Q: The target is a GIY-YIG catalytic domain-containing protein: MTKLMNLKYFKNCSDIDNLVPDSPGIYCLRIKDINSLPEEFAKILFERNHNIIYIGIASKSLKERFLDQELRAKGHGTFFRSIGTILGLKPPKGSLINKKRKQNYKFSKDDELKIINWINTNLVANWININNNIKNLEFELIQNFSPLVNIDKNPLALKSLKMLRKKCRKIANSS

The starting minibinder is: DDLDSDGSDDDVNEADVEFVASLKLTPAELEAKYRRAKRRIRRKLKTSSNPAALRRIGRRNYRITKRALRLMQ

Co-folded model of the target and the binder:
């Protein structure tokens, strides 16, 4: 597991589309320069002594869950939505009124491109292919490192991020 | 000053030491930063449902700070 977190193996998010496998695994995202974040979030990583943005798992496919959904806006990703809200973006008002899943808002297409470009410019990623003990490993890494964006099981989870996500859900469900 | 033995997973600590070094802080600034982080963890320990995780974070912060200070010598 030390290889997952080792900065030497991280690649620019712009360069990984042909490398991410269609297999289970765990992934980690780091930011190259914390000052690329809005100041209130940059200060948090400064205090935490690391540049770790997010740790996530794919029980079936890293390509689908990690690459397509979280980094390329193909479907719905909790991390993708969280980055949008950290950057101050809002989904279109009322965009979920006629939808079954009231938590799965999407940003506008233009805003999705802004988020994808921000990710590709500012983030580096690493992953490992594993299919055993993934949830326990994810839990231990989140407990030990307190990544910026992880909420569930994070000892230092940001209430401000939870509130921003709630505001986005309210906007998407408003008339 | 109770440090753990050298049997640790150094790759994890080295990436964070490199991050802290990249901040280009003076030794005094780095010590002040550590004290602030330690105080915040102590406050959260009073109400936490997972004090073991918070203590591990505090020990990691100490080890990173100590190693970064050593590199400045």
């Amino acid at each position: 597991m030390t290889k997952l977190m080792n900065l030497k193996y991280f690649k620019n998010c712009s360069d990984i589309d042909n490398l991410v496998p269609d297999s289970p695994g765990i992934y980690c995202l780091r930011i190259k320069d914390i000052n690329s974040l809005p100041e209130e979030f940059a200060k948090i990583l400064f205090e935490r002594n690391h540049n770790i943005i997010y740790i996530g798992i794919a029980s079936k496919s890293l390509k689908e869950r990690f690459l397509d959904q979280e980094l390329r806006a193909k479907g719905h990703g909790t991390f993708f939505r969280s980055i949008g809200t950290i950057l101050g973006l809002k989904p279109p008002k009322g965009s979920l009124i006629n939808k079954k899943r009231k938590q799965n808002y999407k940003f506008s297409k233009d805003d999705e491109l802004k988020i994808i470009n921000w990710i590709n410019t500012n983030l580096v990623a690493n992953w490992i292919n594993i299919n055993n003990n993934i949830k326990n490993l994810e839990f231990e890494l989140i407990q030990n490192f307190s990544p910026l964006v992880n909420i569930d099981k994070n000892p230092l989870a940001l209430k401000s991020l939870k509130m921003l996500r709630k505001k986005c859900r309210k906007i998407a469900n408003s008339s | 000053d109770d440090l753990d033995s050298d049997g640790s997973d150094d790759d994890v600590n080295e990436a964070d030491v490199e991050f802290v070094a990249s901040l280009k802080l003076t030794p005094a600034e780095l010590e002040a930063k550590y004290r602030r982080a330690k105080r915040r963890i102590r406050r959260k320990l009073k109400t936490s449902s997972n004090p073991a995780a918070l203590r591990r974070i505090g020990r990691r912060n100490y080890r990173i700070t100590k190693r970064a200070l050593r590199l400045m010598q």

A: All structures and binding effects discussed here are predictions, not measurements.

Q: In the first trial, what's the verdict on the binder mutations Phe19Glu and Lys33Trp?

A: Phe19, in helix 1, rests against target Ile34, Asn49, His50 and Asn51. Lys33, in helix 2, lies against target Phe46 and hydrogen-bonds to its backbone and to Asn49. The verdict is unfavourable, with much weaker predicted binding. No reliable bound arrangement emerges. Burying a charge or losing those hydrogen bonds could each be responsible.

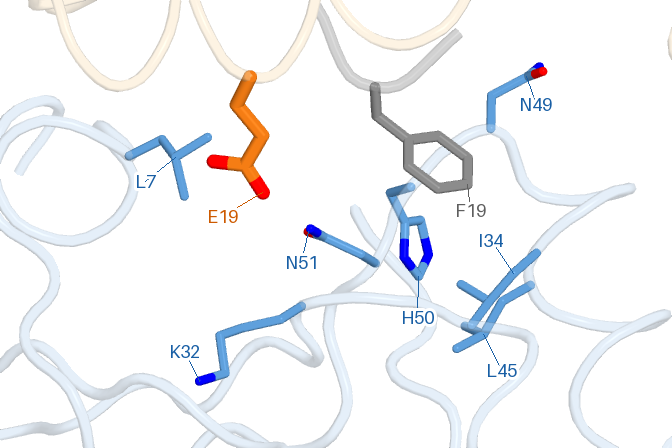
Phe19Glu overlaid on the earlier pose near target Ile34 and Asn49 to Asn51, with the old side chain gray, the new one orange and target residues blue. Throughout, dashed lines are the polar contacts of just the one model drawn; only those that persist from model to model count as bonds in the text.

Q: Do Glu18Ala and Ser49Pro make a better or a worse binder?

A: Glu18, in helix 1, only grazes target Leu7, and the binder's loop residue Ser49 has no lasting contact. Predicted binding stays comparable, so the start remains the reference. Neither new residue engages the target, suggesting that both positions are peripheral.

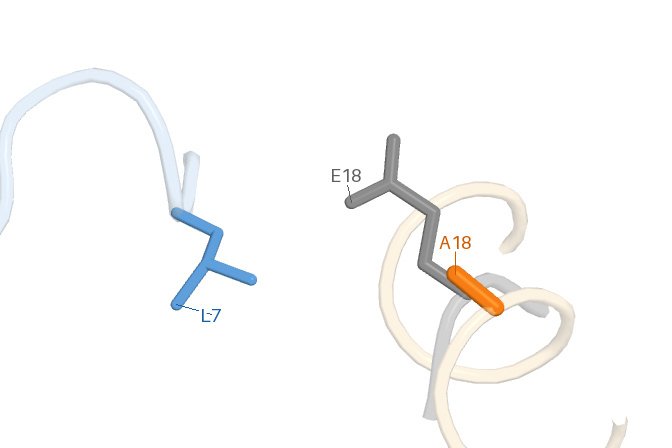
Glu18Ala beside target Leu7.

Q: Is it true that Asp11Asn and Ile57Ser would leave binding unaffected?

A: Loop residue Asp11 touches target Asn6, while Ile57, in helix 3, covers target Pro155 and Leu156. Binding is predicted to drop. Asn11 loses its contact and Ser57 only brushes target Leu156. Binder Arg60 gains a hydrogen bond to the target's Arg48 backbone, but this probably cannot repay the lost packing.

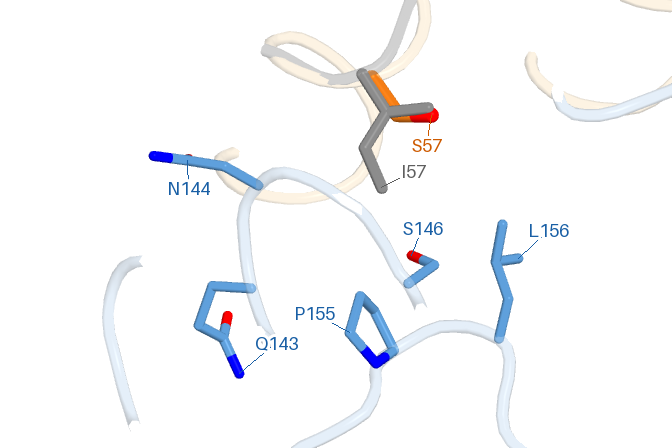
Ile57Ser near target Pro155 and Leu156.

Q: What's the verdict on Phe19Gln with Ile57Thr?

A: These replace the ring beside target Ile34 and His50 and the hydrocarbon over target Pro155 and Leu156. Predicted binding is far weaker, and the binder cannot be placed with confidence. Making two hydrophobic contacts more polar at once may leave too little to anchor it.

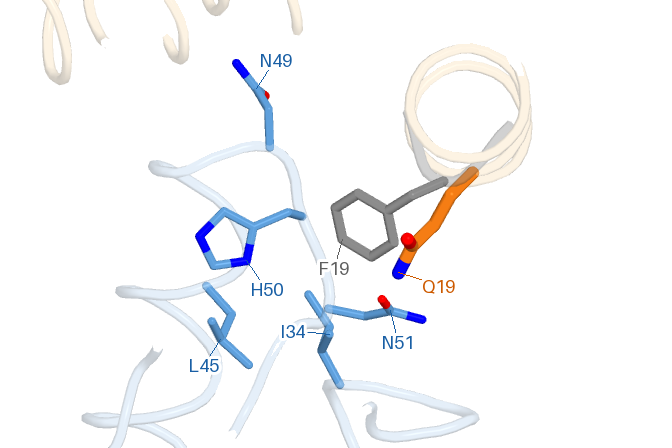
Phe19Gln near target Ile34, Asn49, His50 and Asn51.

Q: Is the binder better or worse with Val12Leu and Ala15Ile?

A: Val12, in a loop, meets target Met5 and Phe145; Ala15, in helix 1, skims target Met5, Leu7 and Arg30. It is neither, with comparable modelled binding and no change of reference. Leu12 keeps the same partners and Ile15 reaches target Asn6, so extra bulk here seems to add little.

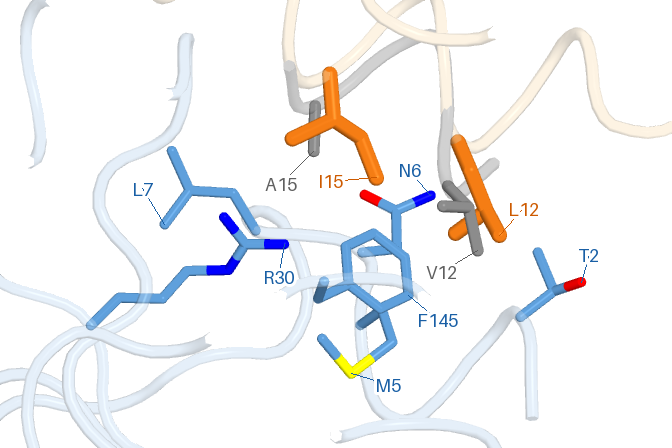
Val12Leu and Ala15Ile near target Met5, Asn6, Leu7 and Phe145.

Q: Would Ala21Leu and Gly58Ala leave binding as it is?

A: Neither Ala21 in helix 1 nor Gly58 in helix 3 holds a contact with the target. Even so, predicted binding rises, and this becomes the reference. The new residues make no steady contacts either, so the interface offers no explanation. Replacing a flexible glycine may stabilise helix 3, but the two mutations are not separated.

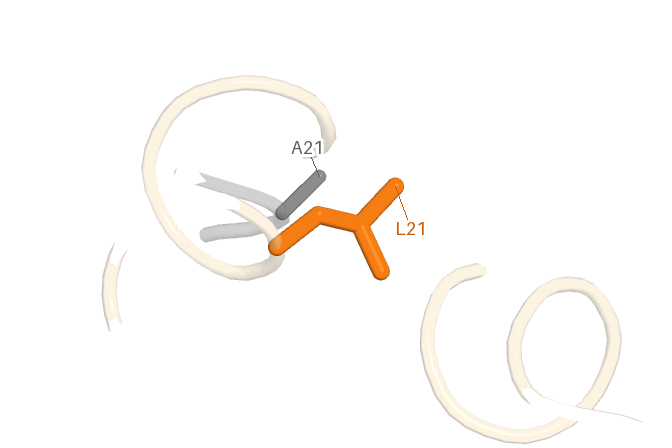
Ala21Leu, with no target residue close enough to draw.

Q: How do Ala15Asn and Ile57His fare?

A: In this reference, Ala15 touches target Leu7 and Ile57 still covers target Pro155 and Leu156. They fare badly, with far weaker computed binding. Asn15 hydrogen-bonds to the target's Leu7 backbone. His57 leaves target Pro155 and bonds to Ser146 and the backbones of Gln143 and Asn144. These bonds may not repay the cost of stripping water from polar groups.

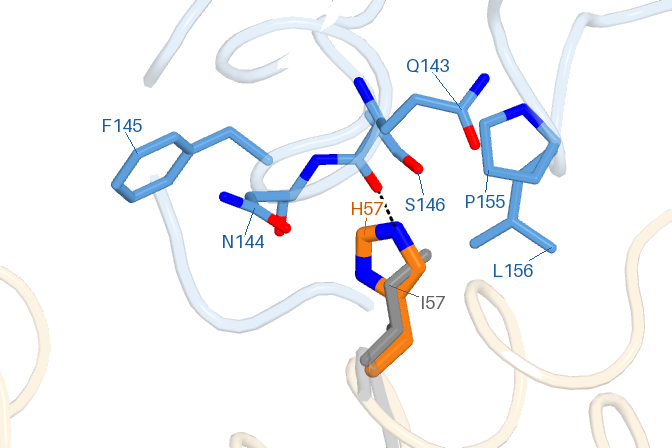
Ile57His among target Gln143 to Ser146, Pro155 and Leu156.

Q: Do Val20Asn and Leu54Phe help or hurt?

A: Val20, in helix 1, sits against target Asn49, and Leu54, in helix 3, against target Pro155 and Leu156. The prediction is a much worse binder. Asn20 bonds to the backbone of target Asn49, while binder Ile64 loses touch with that residue. Phe54 keeps leucine's partners. Poorer packing around target Asn49 or an ill-fitting ring could explain it.

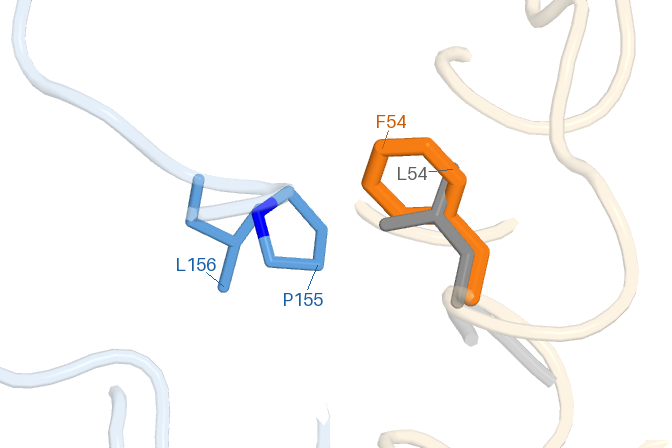
Leu54Phe beside target Pro155 and Leu156.

Q: Is binding indifferent to Lys33Arg and Ala53Leu?

A: Lys33 engages target Phe46 and Asn49, and Ala53, in helix 3, fits against target Gln143 and Pro155. Expected binding falls sharply, with no dependable pose to inspect. Both replacements are larger, so crowding is plausible even though arginine preserves the charge.

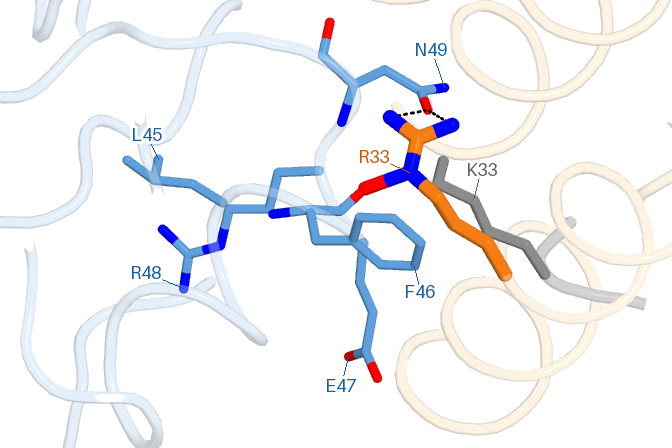
Lys33Arg near target Phe46, Glu47 and Asn49.

Q: What's the verdict on Arg40Lys and Ile57Leu?

A: Arg40, in helix 2, forms a salt bridge with target Glu47; Ile57 lies on target Pro155 and Leu156. The verdict is neutral: predicted binding is about the same, and the reference stays. Lys40 keeps the bridge, and Leu57 contacts target Arg48 and Leu156. Preserving charge and hydrophobic character apparently suffices, despite some shifted contacts elsewhere.

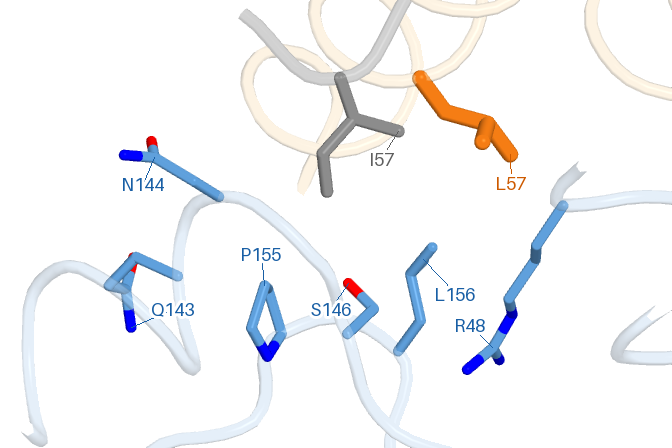
Ile57Leu near target Arg48, Pro155 and Leu156.

Q: Would Phe19Tyr and Leu23Gly give a better or a worse binder?

A: Phe19 occupies its site by target Ile34, and Leu23, a turn along helix 1, leans on target Phe46. The binder is predicted to be far worse, and no trustworthy pose results. Glycine removes a side chain and may loosen the helix, while tyrosine's hydroxyl may not fit.

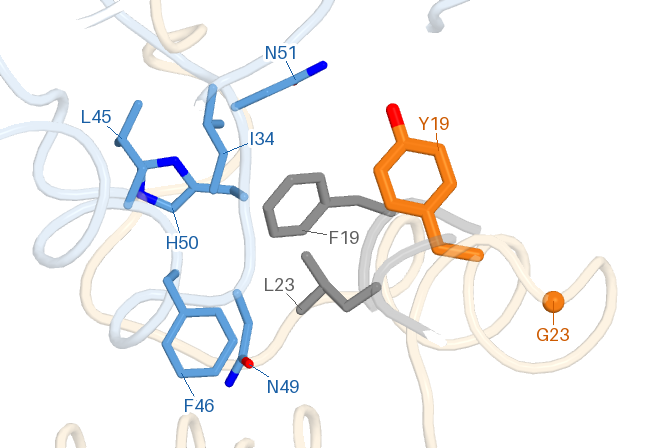
Phe19Tyr and Leu23Gly overlaid on the earlier pose near target Ile34, Phe46 and His50.

Q: Would Phe19Tyr leave binding unaffected if paired with Asn61His instead?

A: Phe19 has the same partners as before, and Asn61, in helix 3, hydrogen-bonds to target Asn49. Modelled binding drops steeply. Tyr19 loses target Ile34, while His61 keeps the hydrogen bond and presses against target Arg48 and Asn49. Both tyrosine variants do poorly, which casts suspicion on the hydroxyl, though neither isolates it.

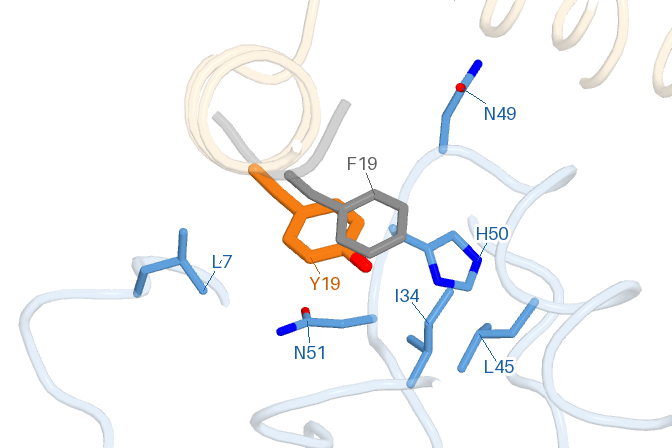
Phe19Tyr near target Ile34, Asn49, His50 and Asn51.

Q: Where do Asn13Pro and Lys33Val come out?

A: Loop residue Asn13 just grazes target Phe145, while Lys33 makes its two hydrogen bonds, to target Phe46 and Asn49. They come out favourably: predicted binding improves, and both join the reference. Pro13 has no lasting contact. Val33 gives up the bonds and nestles against target Phe46 and Glu47, while binder Arg36 settles against target Lys43 and Glu47. A compact side chain may fit where tryptophan and arginine seemingly do not, or proline may usefully stiffen the loop.

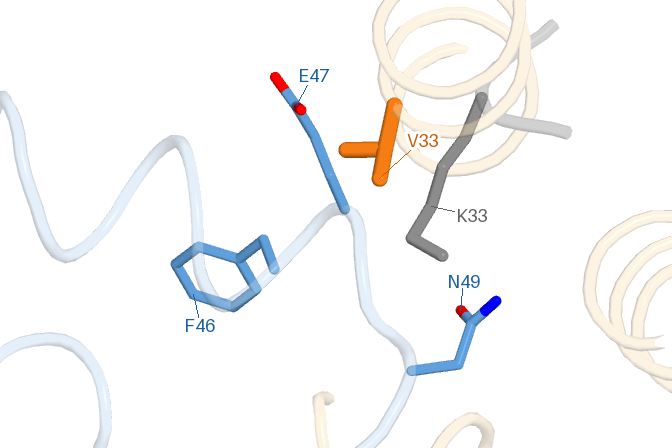
Lys33Val beside target Phe46, Glu47 and Asn49.

Q: Do Arg36Gly and Ile57Leu improve or worsen this binder?

A: Arg36, in helix 2, makes a salt bridge to target Glu47, although it lies near the like-charged target Lys43. Ile57 covers target Pro155 and Leu156. Predicted binding is far worse. Gly36 makes no steady contact, whereas Leu57 keeps both partners and adds target Phe145 and Ser146. Since Ile57Leu appears in an earlier neutral pair, losing the bridge and putting glycine in a helix is the likelier cause, though unproven.

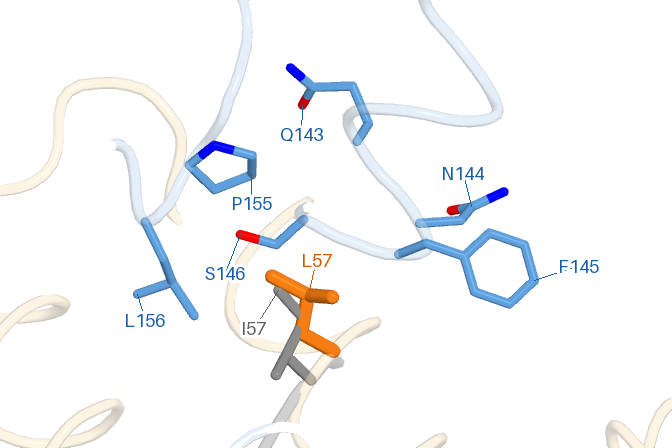
Ile57Leu near target Phe145, Ser146, Pro155 and Leu156.

Q: Is it true that Phe19Leu and Asn61Ser would make no difference?

A: Phe19 spans target Ile34 and Asn49 to Asn51, and Asn61 bonds to target Asn49. Binding is expected to drop. Ser61 preserves the bond, but Leu19 reaches only target His50 and Asn51. Leucine is hydrophobic, yet perhaps too small to stand in for the ring.

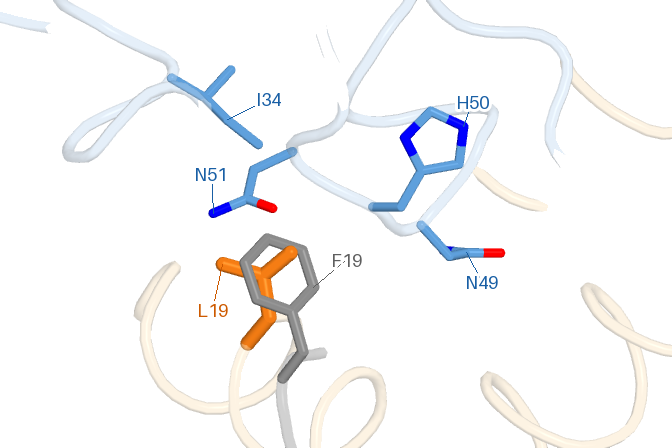
Phe19Leu near target Ile34, Asn49, His50 and Asn51.

Q: What's the verdict on Asp4Glu and Lys44Glu?

A: Asp4, in a loop, has no stable partner on the target. Lys44, in helix 2, touches target Leu156 and hydrogen-bonds to the target's Ala157 backbone. The verdict is favourable: computed binding improves, making this the reference. Glu4 stays unengaged, and Glu44 keeps the Leu156 contact without the bond. The contacts don't explain the gain, though reversing a charge might ease repulsion along the very basic helix 2.

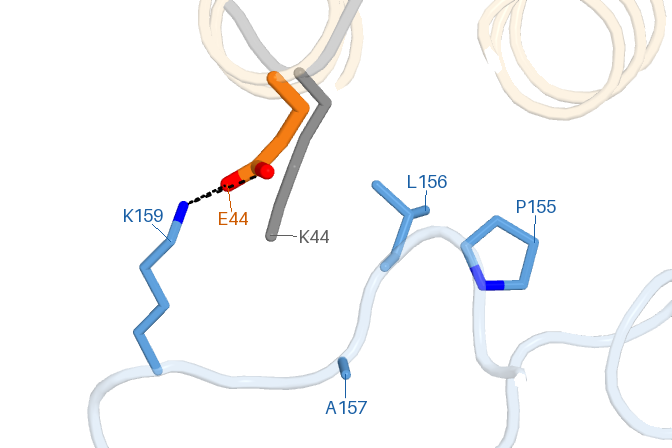
Lys44Glu near target Leu156, Ala157 and Lys159.

Q: Which design is best overall?

A: The one carrying Asp4Glu, Asn13Pro, Ala21Leu, Lys33Val, Lys44Glu and Gly58Ala. It is predicted to bind far better than the start, with a confidently modelled interface. Its sequence is: DDLESDGSDDDVPEADVEFVLSLKLTPAELEAVYRRAKRRIRRELKTSSNPAALRRIARRNYRITKRALRLMQ

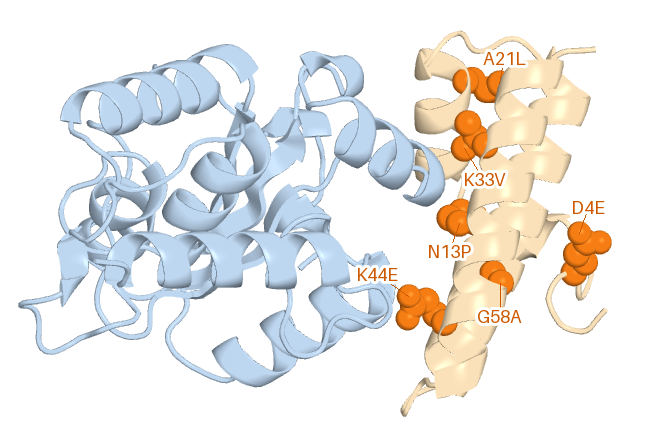
The final complex, with the target pale blue, the binder pale orange and the mutated side chains as orange spheres.

Q: What does this target want from a binder?

A: Because the mutations come in pairs, each position's preference is an inference. The predictions favour two hydrophobic anchors. One is binder Phe19 against target Ile34 and Asn49 to Asn51, where every variant with a replacement fares worse. The other is an aliphatic residue at binder position 57, isoleucine or possibly leucine, joining Leu54 and a small Ala53 over target Pro155 and Leu156.

Between them, the predictions favour binder Leu23 and a compact Val33 on target Phe46, and positive side chains at binder positions 36 and 40 facing target Glu47. Target Asn49 is flanked by binder Val20 and Ile64 and takes a hydrogen bond from binder Asn61. Glutamate is acceptable at binder position 44, and mutations away from the interface may help by steadying the fold.

They disfavour polar residues at either anchor, and probably extra bulk at binder positions 33, 53 or 54 and glycine within the helices. Added hydrogen bonds do not appear to make up for disturbed nonpolar packing.